Biochemist: The target is a DUF5678 domain-containing protein from Chloroflexota, possibly just one domain of it: MITVPLRSNLADQLQNEATRRHTSVEVLANDWLEEQLWEAKREKINEEAERFRAQHSELLVQYAGEFVAMRDGVVIDHDPDLAALHDRVRAKYGDEPILMAPVTPEPEQVIKILGAQRRGPTQQTDLLDDATVLRLRARRE

The starting design is an 85-residue minibinder: GLDINDSKLEAEYAAKLFRVLEKGPGVYELNLDGYPVEVEVVPTEKPNEVELRVISAKGIDEKELIEDIQKIFEHNGVPRVEIVQ

Co-folded model of the target and the binder:
Amino acid sequence: MITVPLRSNLADQLQNEATRRHTSVEVLANDWLEEQLWEAKREKINEEAERFRAQHSELLVQYAGEFVAMRDGVVIDHDPDLAALHDRVRAKYGDEPILMAPVTPEPEQVIKILGAQRRGPTQQTDLLDDATVLRLRARRE
Amino acid sequence: GLDINDSKLEAEYAAKLFRVLEKGPGVYELNLDGYPVEVEVVPTEKPNEVELRVISAKGIDEKELIEDIQKIFEHNGVPRVEIVQ
């Protein structure tokens, strides 16, 4: 746990906003800090993802079908099982932002997430005839 | 929402989501943080794109869950995760 003194004008502004939102300074401050720390982590991961994409052809040769852990542009560990990889990386590096990404045939993946309200009944298709996701999906013939 | 600030829990959710994508097109039932979630994997005409459709999510707000799933993928190297309204 750390303690950070707040400047009086910042403390006053924070209290006024917490009052306006009908919440406590503690709740509001923790929520905002959590959001900002998440964004900082995402920014670092995006930087690593750029390094990953720059090396993608080499990574595909070596690690196709696995997840890699990349730290400052270097593969520090890999595993076909993300949970196993994550456990080892966390044990060694703590909460340091480290990219753990699947090595797929496409260097850049796109995932669209939809809720139930935006589409009709559940559909299934097997028309996809190449890898559009990790090597975890084999191309169908 | 999902407890995605716990790095071990976040990895468990990510592993389940990537396993669903690995299984390919179909409908799957997951347990995410104790919540039963039903999802459908739908391929598109683009080879690097897939739709993940949240069919149901019991005990958790669907919009919040979708946002958490987006963050999980972004944190695990998927640079383009789009929520479709």

Where do they meet?

Structural biologist: Binder strands 3 and 4 form backbone hydrogen bonds along the target stretch from V110 to A116. Binder helix 1 lies against target L82, H86 and R90, while helix 2 reaches target W38, R42 and I113. Nothing here is measured in a lab: the structures and the verdict on every substitution are computed predictions.

Biochemist: Take binder substitutions L21→F + K46→R. In helix 1, L21 rests against target I111, while loop residue K46 has no lasting target contact.

Structural biologist: This candidate ranks level with the start, which remains the incumbent. F21 still meets target I111, so a ring seems tolerated. R46 approaches the similarly charged target K112.

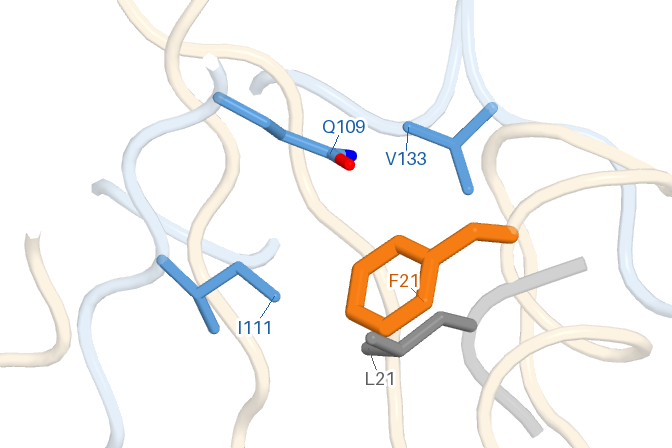
L21→F near target Q109, I111 and V133, with the old side chain gray, the new one orange and target residues blue. These views use one predicted model apiece and draw its polar contacts as dashes; the text counts only contacts that most of the models share.

Biochemist: What about G1→Q + R53→E? G1 is clear of the target, and R53, in strand 3, leans on target L114.

Structural biologist: The ranking hardly moves. Q1 stays clear and E53 retains the target L114 contact, which probably depends on the side chain's carbon stem more than its charge.

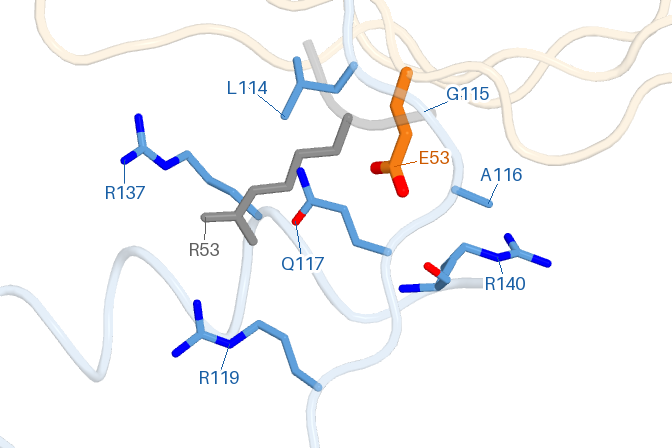
R53→E near target L114, R119 and R137.

Biochemist: And F18→M + I69→W? F18, in helix 1, contacts target F67, L82 and P102; I69, in helix 2, contacts target I113.

Structural biologist: That ranks worse. M18 keeps only target L82, while W69 still reaches target I113. Losing the broad aromatic surface may hurt, but so may the tryptophan's bulk.

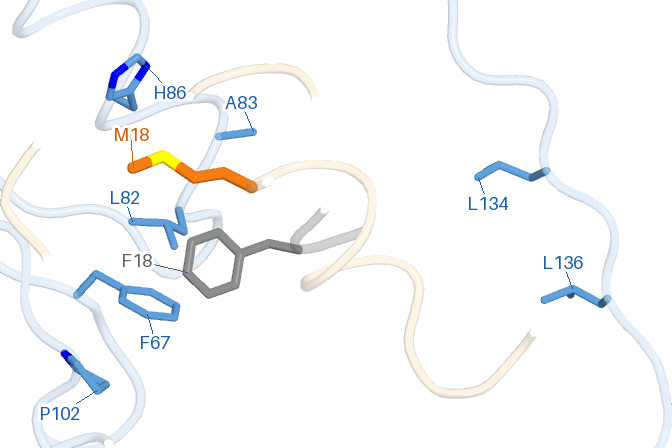
F18→M near target F67, L82 and P102.

Biochemist: G26→T + P43→N changes strands 1 and 2, where neither residue holds on to the target.

Structural biologist: It ranks about the same, and neither replacement engages the target. The pose shifts, with helix 1 gaining polar contacts and losing some packing, perhaps an even trade.

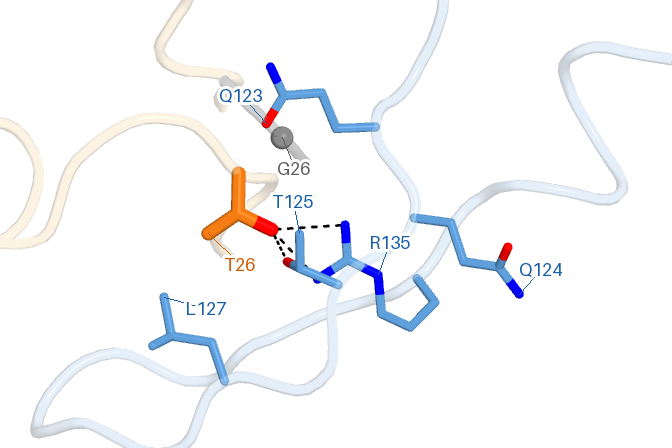
G26→T near target Q123, T125 and L127.

Biochemist: How about V20→A, at a helix 1 position with no stable target contact?

Structural biologist: No real change, so the start is still the incumbent. A20 also stays off the target, which likely explains the tolerance.

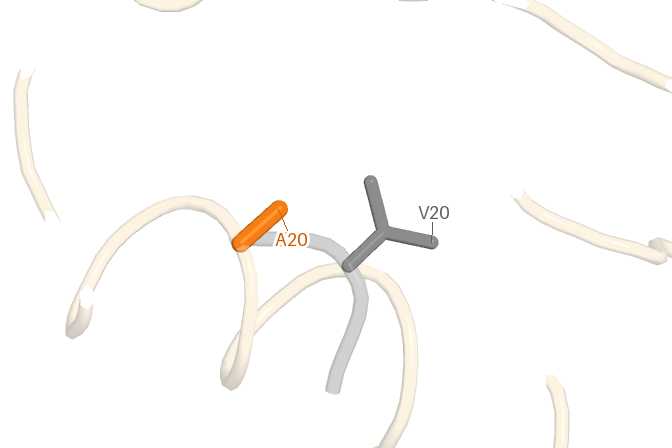
V20→A, with no target residue close enough to draw.

Biochemist: Then A11→S, where the helix 1 alanine sits against target H86?

Structural biologist: It ranks better and becomes the incumbent. The pose shifts, and S11 only grazes target H86, D87 and R90. A small hydroxyl plausibly suits that polar patch, but these faint contacts don't explain the gain.

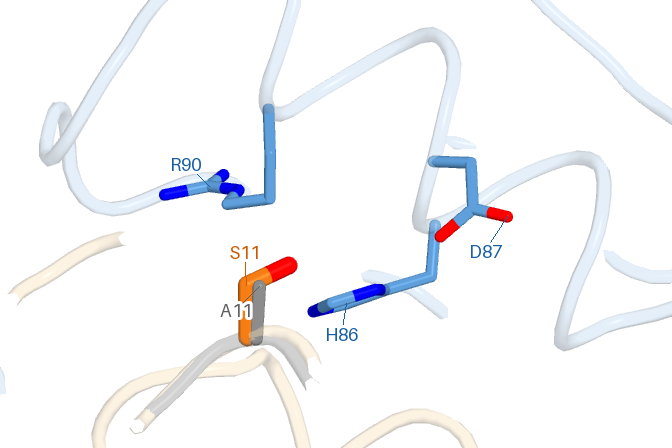
A11→S near target H86, D87 and R90, with the old binder laid onto the new pose.

Biochemist: What does G77→S do? In the incumbent, this loop glycine shares a backbone hydrogen bond with target M100.

Structural biologist: The candidate ranks worse. S77 touches target M100, but the hydrogen bond is gone. Glycine can adopt backbone angles that other residues find costly, and this bond may need them.

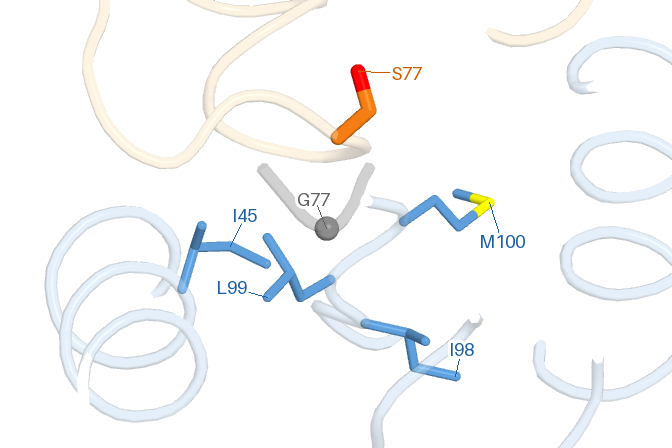
G77→S near target I45, L99 and M100.

Biochemist: Consider V50→S + E62→P. V50, in strand 3, pairs its backbone with target V110 and K112 and touches target I111. E62, in helix 2, lies against target G115 and A116, hydrogen-bonding to the latter's backbone.

Structural biologist: This also ranks worse. S50 preserves the pairing but loses target I111, and P62 has no persistent target contact. Either loss could matter, and proline may additionally disturb the helix.

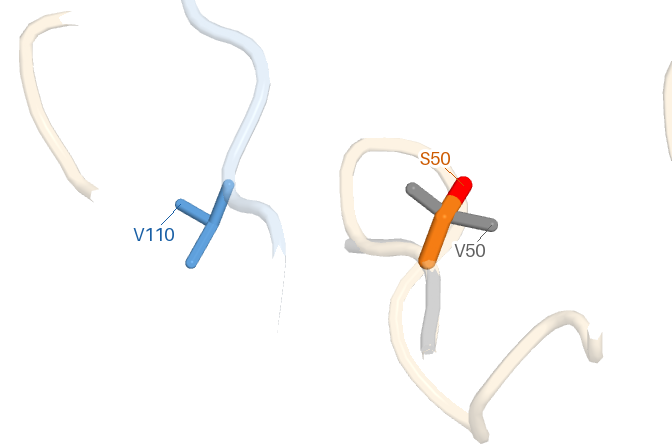
V50→S near target V110, with the old binder laid onto the new pose.

Biochemist: In strand 3, E49→K + L52→Q? E49 contacts target V110 and forms a salt bridge with target K112. L52 bonds through its backbone to target K112 and L114.

Structural biologist: Together they rank worse. K49 keeps target V110 but loses the salt bridge, while Q52 maintains the backbone bonds. Charge reversal is one plausible cause, and a polar side chain replacing a hydrophobic one is another.

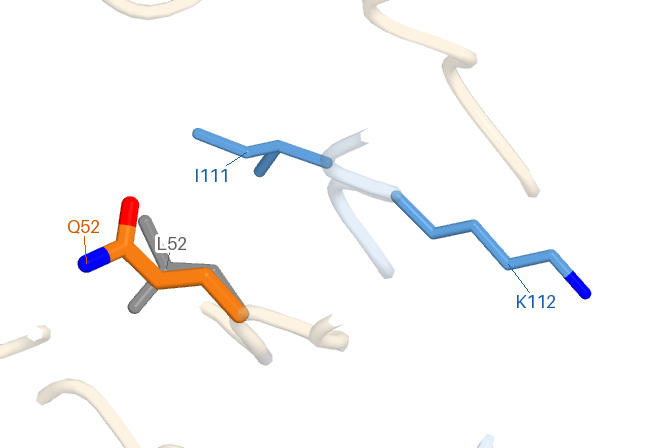
L52→Q near target I111 and K112, with the old binder laid onto the new pose.

Biochemist: And R19→Y + L21→I, in helix 1? R19 just brushes target A83, and L21 rests on target I111.

Structural biologist: That ranks far worse, and the prediction finds no reliable placement for the binder, so there are no new contacts to interpret. Position 21 accepts phenylalanine, but isoleucine branches closer to the backbone and may fit a helix less well. The tyrosine could equally be responsible.

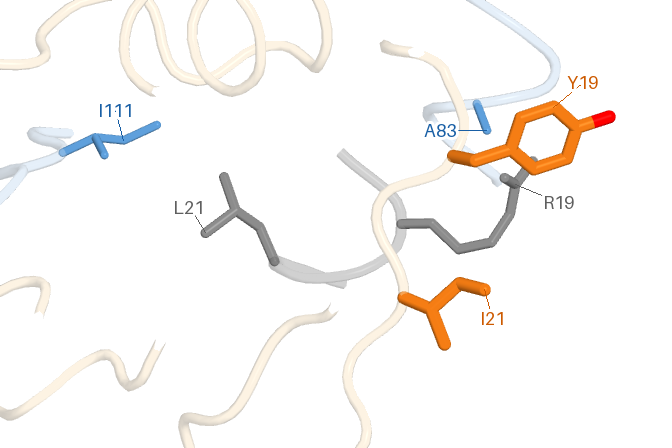
R19→Y + L21→I near target A83 and I111, with the variant laid onto the earlier design's pose.

Biochemist: What about A15→S + I66→M? A15, in helix 1, skims target A83, H86 and D87. I66, in helix 2, meets target I113.

Structural biologist: The pair ranks better and joins S11 in the incumbent. S15 hydrogen-bonds to target D87, and the longer, more flexible M66 spreads across target I113, L114 and G115. The pose shifts too, with binder S7 and E10 bonding to target R90. Either substitution, or both, could supply the gain.

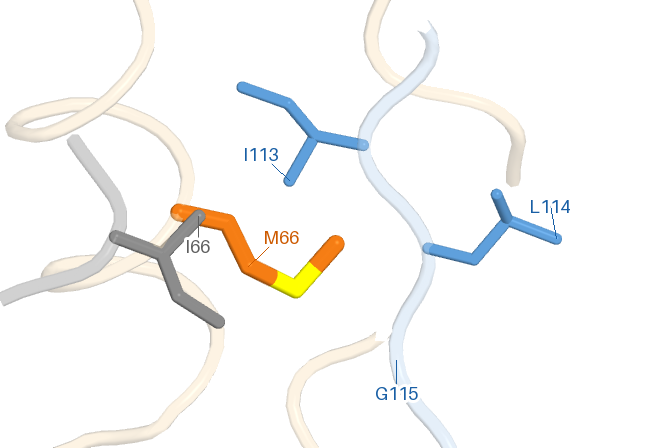
I66→M near target I113, L114 and G115.

Biochemist: In helix 2, K63→L + E74→I? K63 makes no regular target contact, while E74 lies against target R42 and forms a salt bridge with it.

Structural biologist: This ranks better, and both substitutions carry forward. I74 stays against target R42, presumably along its carbon stem, so that salt bridge appears dispensable. L63 remains off the target, and binder V81 picks up target I111. The credit can't be divided.

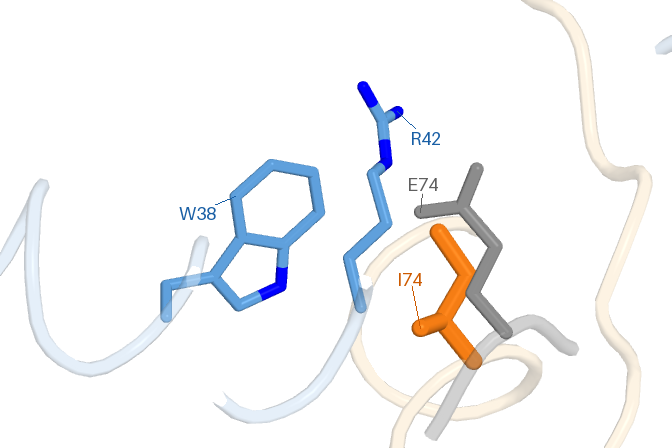
E74→I near target W38 and R42.

Biochemist: And V81→F? In strand 4, that valine nestles against target I111 and I113.

Structural biologist: By itself, it ranks far worse. F81 makes only glancing contact with target R42 and I111, while binder I69 loses target I113 and binder P79 loses target I45. The ring is probably too large and disrupts the surrounding packing.

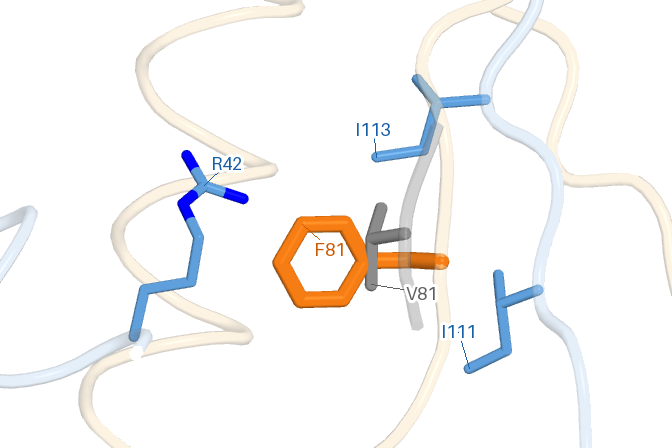
V81→F near target R42, I111 and I113.

Biochemist: Take E10→R + I83→V. E10, in helix 1, has a salt bridge with target R90, and I83, in strand 4, lightly touches target I113.

Structural biologist: The result ranks worse. R10 trades target R90 for a salt bridge with target D95 and contact with target W38, but nears the positive target K41. Binder S7 and S11 lose backbone hydrogen bonds, while V83 settles against target I113. I suspect the charge reversal, though it isn't isolated.

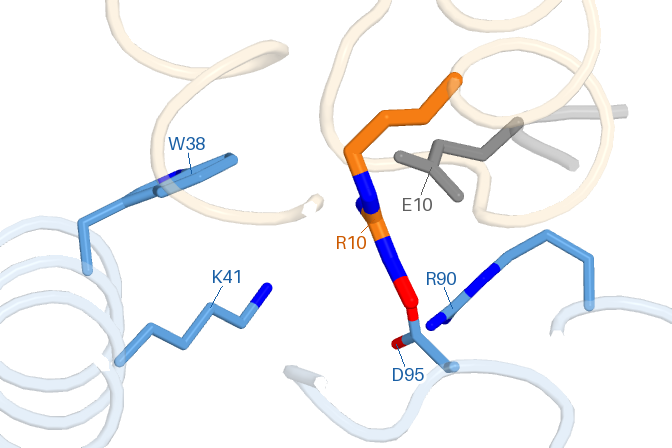
E10→R near target W38, K41, R90 and D95.

Biochemist: How does E51→Q + V84→P fare? E51, in strand 3, touches target L114. Loop residue V84 contacts target K112 and L114 and shares a backbone hydrogen bond with target I113.

Structural biologist: It ties, roughly, so the incumbent stays. Both replacements keep their packing, but proline has no backbone NH and the bond to target I113 disappears. A new hydrogen bond from binder R53 to the backbone of target G115 may compensate.

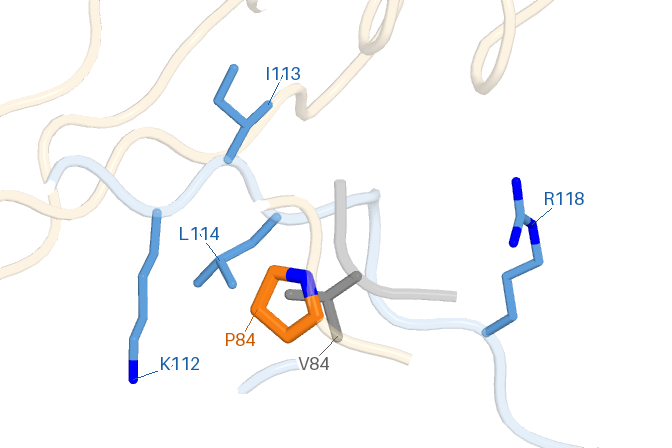
V84→P near target K112, I113 and L114.

Biochemist: And R80→E, in strand 4? R80 forms a salt bridge with target E108, touches target V110 and pairs its backbone with target I111.

Structural biologist: The rank is essentially unchanged, and the substitution isn't kept. E80 puts a negative charge near target E108 but preserves the other contacts, which suggests they matter more than charge here.

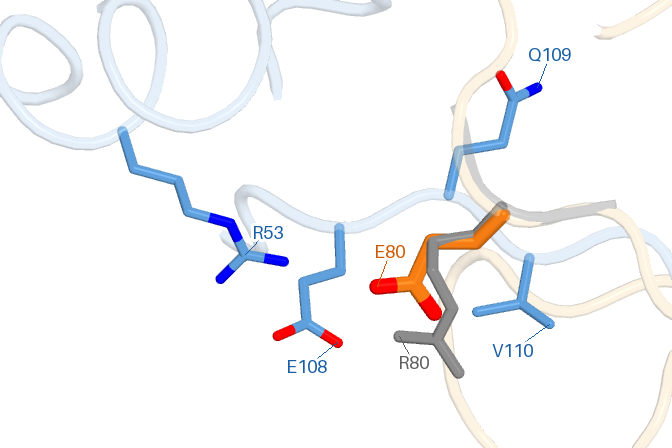
R80→E near target E108, Q109 and V110.

Biochemist: Which design is best overall?

Structural biologist: The one carrying A11→S + A15→S + K63→L + I66→M + E74→I. It ranks far better than the start and has a confidently predicted interface: GLDINDSKLESEYASKLFRVLEKGPGVYELNLDGYPVEVEVVPTEKPNEVELRVISAKGIDELELMEDIQKIFIHNGVPRVEIVQ

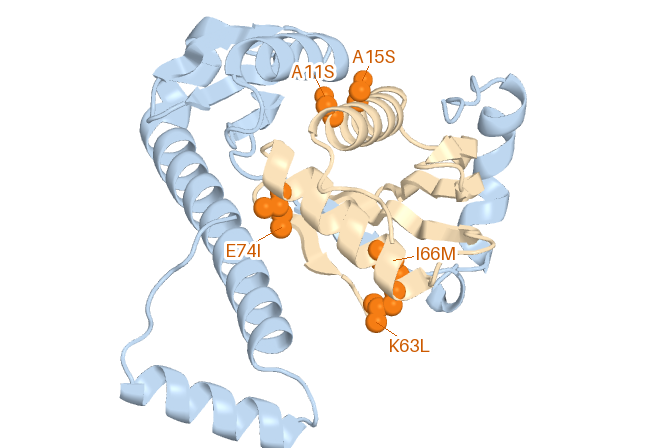
The final complex, with the target pale blue, the binder pale orange and side chains that differ from the start as orange spheres.

Biochemist: So what does this target want from a binder?

Structural biologist: The predictions favor backbone pairing from binder positions 50, 52, 54, 80 and 82 along target V110 to A116, with hydrophobic side chains around target I111 and I113. That means a compact valine at binder 81, supported by V50, M66, I69 and F73. Glycine at binder 77 preserves the backbone bond to target M100.

On helix 1, they favor small polar serines at 11 and 15, facing target H86 and D87. The best design also has acidic E10 against target R90 and aromatic F18 against target L82, plus acidic E49 against target K112 and hydrophobic I74 against target R42, though none of these is varied alone. Charge seems negotiable at binder 53 and 80.

The clearest things to avoid are a bulky ring at binder 81 and serine at 77. From paired substitutions, the predictions more tentatively disfavor positive charge at 10 or 49, polar side chains at 50 or 52, proline at 62, methionine at 18 with tryptophan at 69, and especially tyrosine at 19 with isoleucine at 21.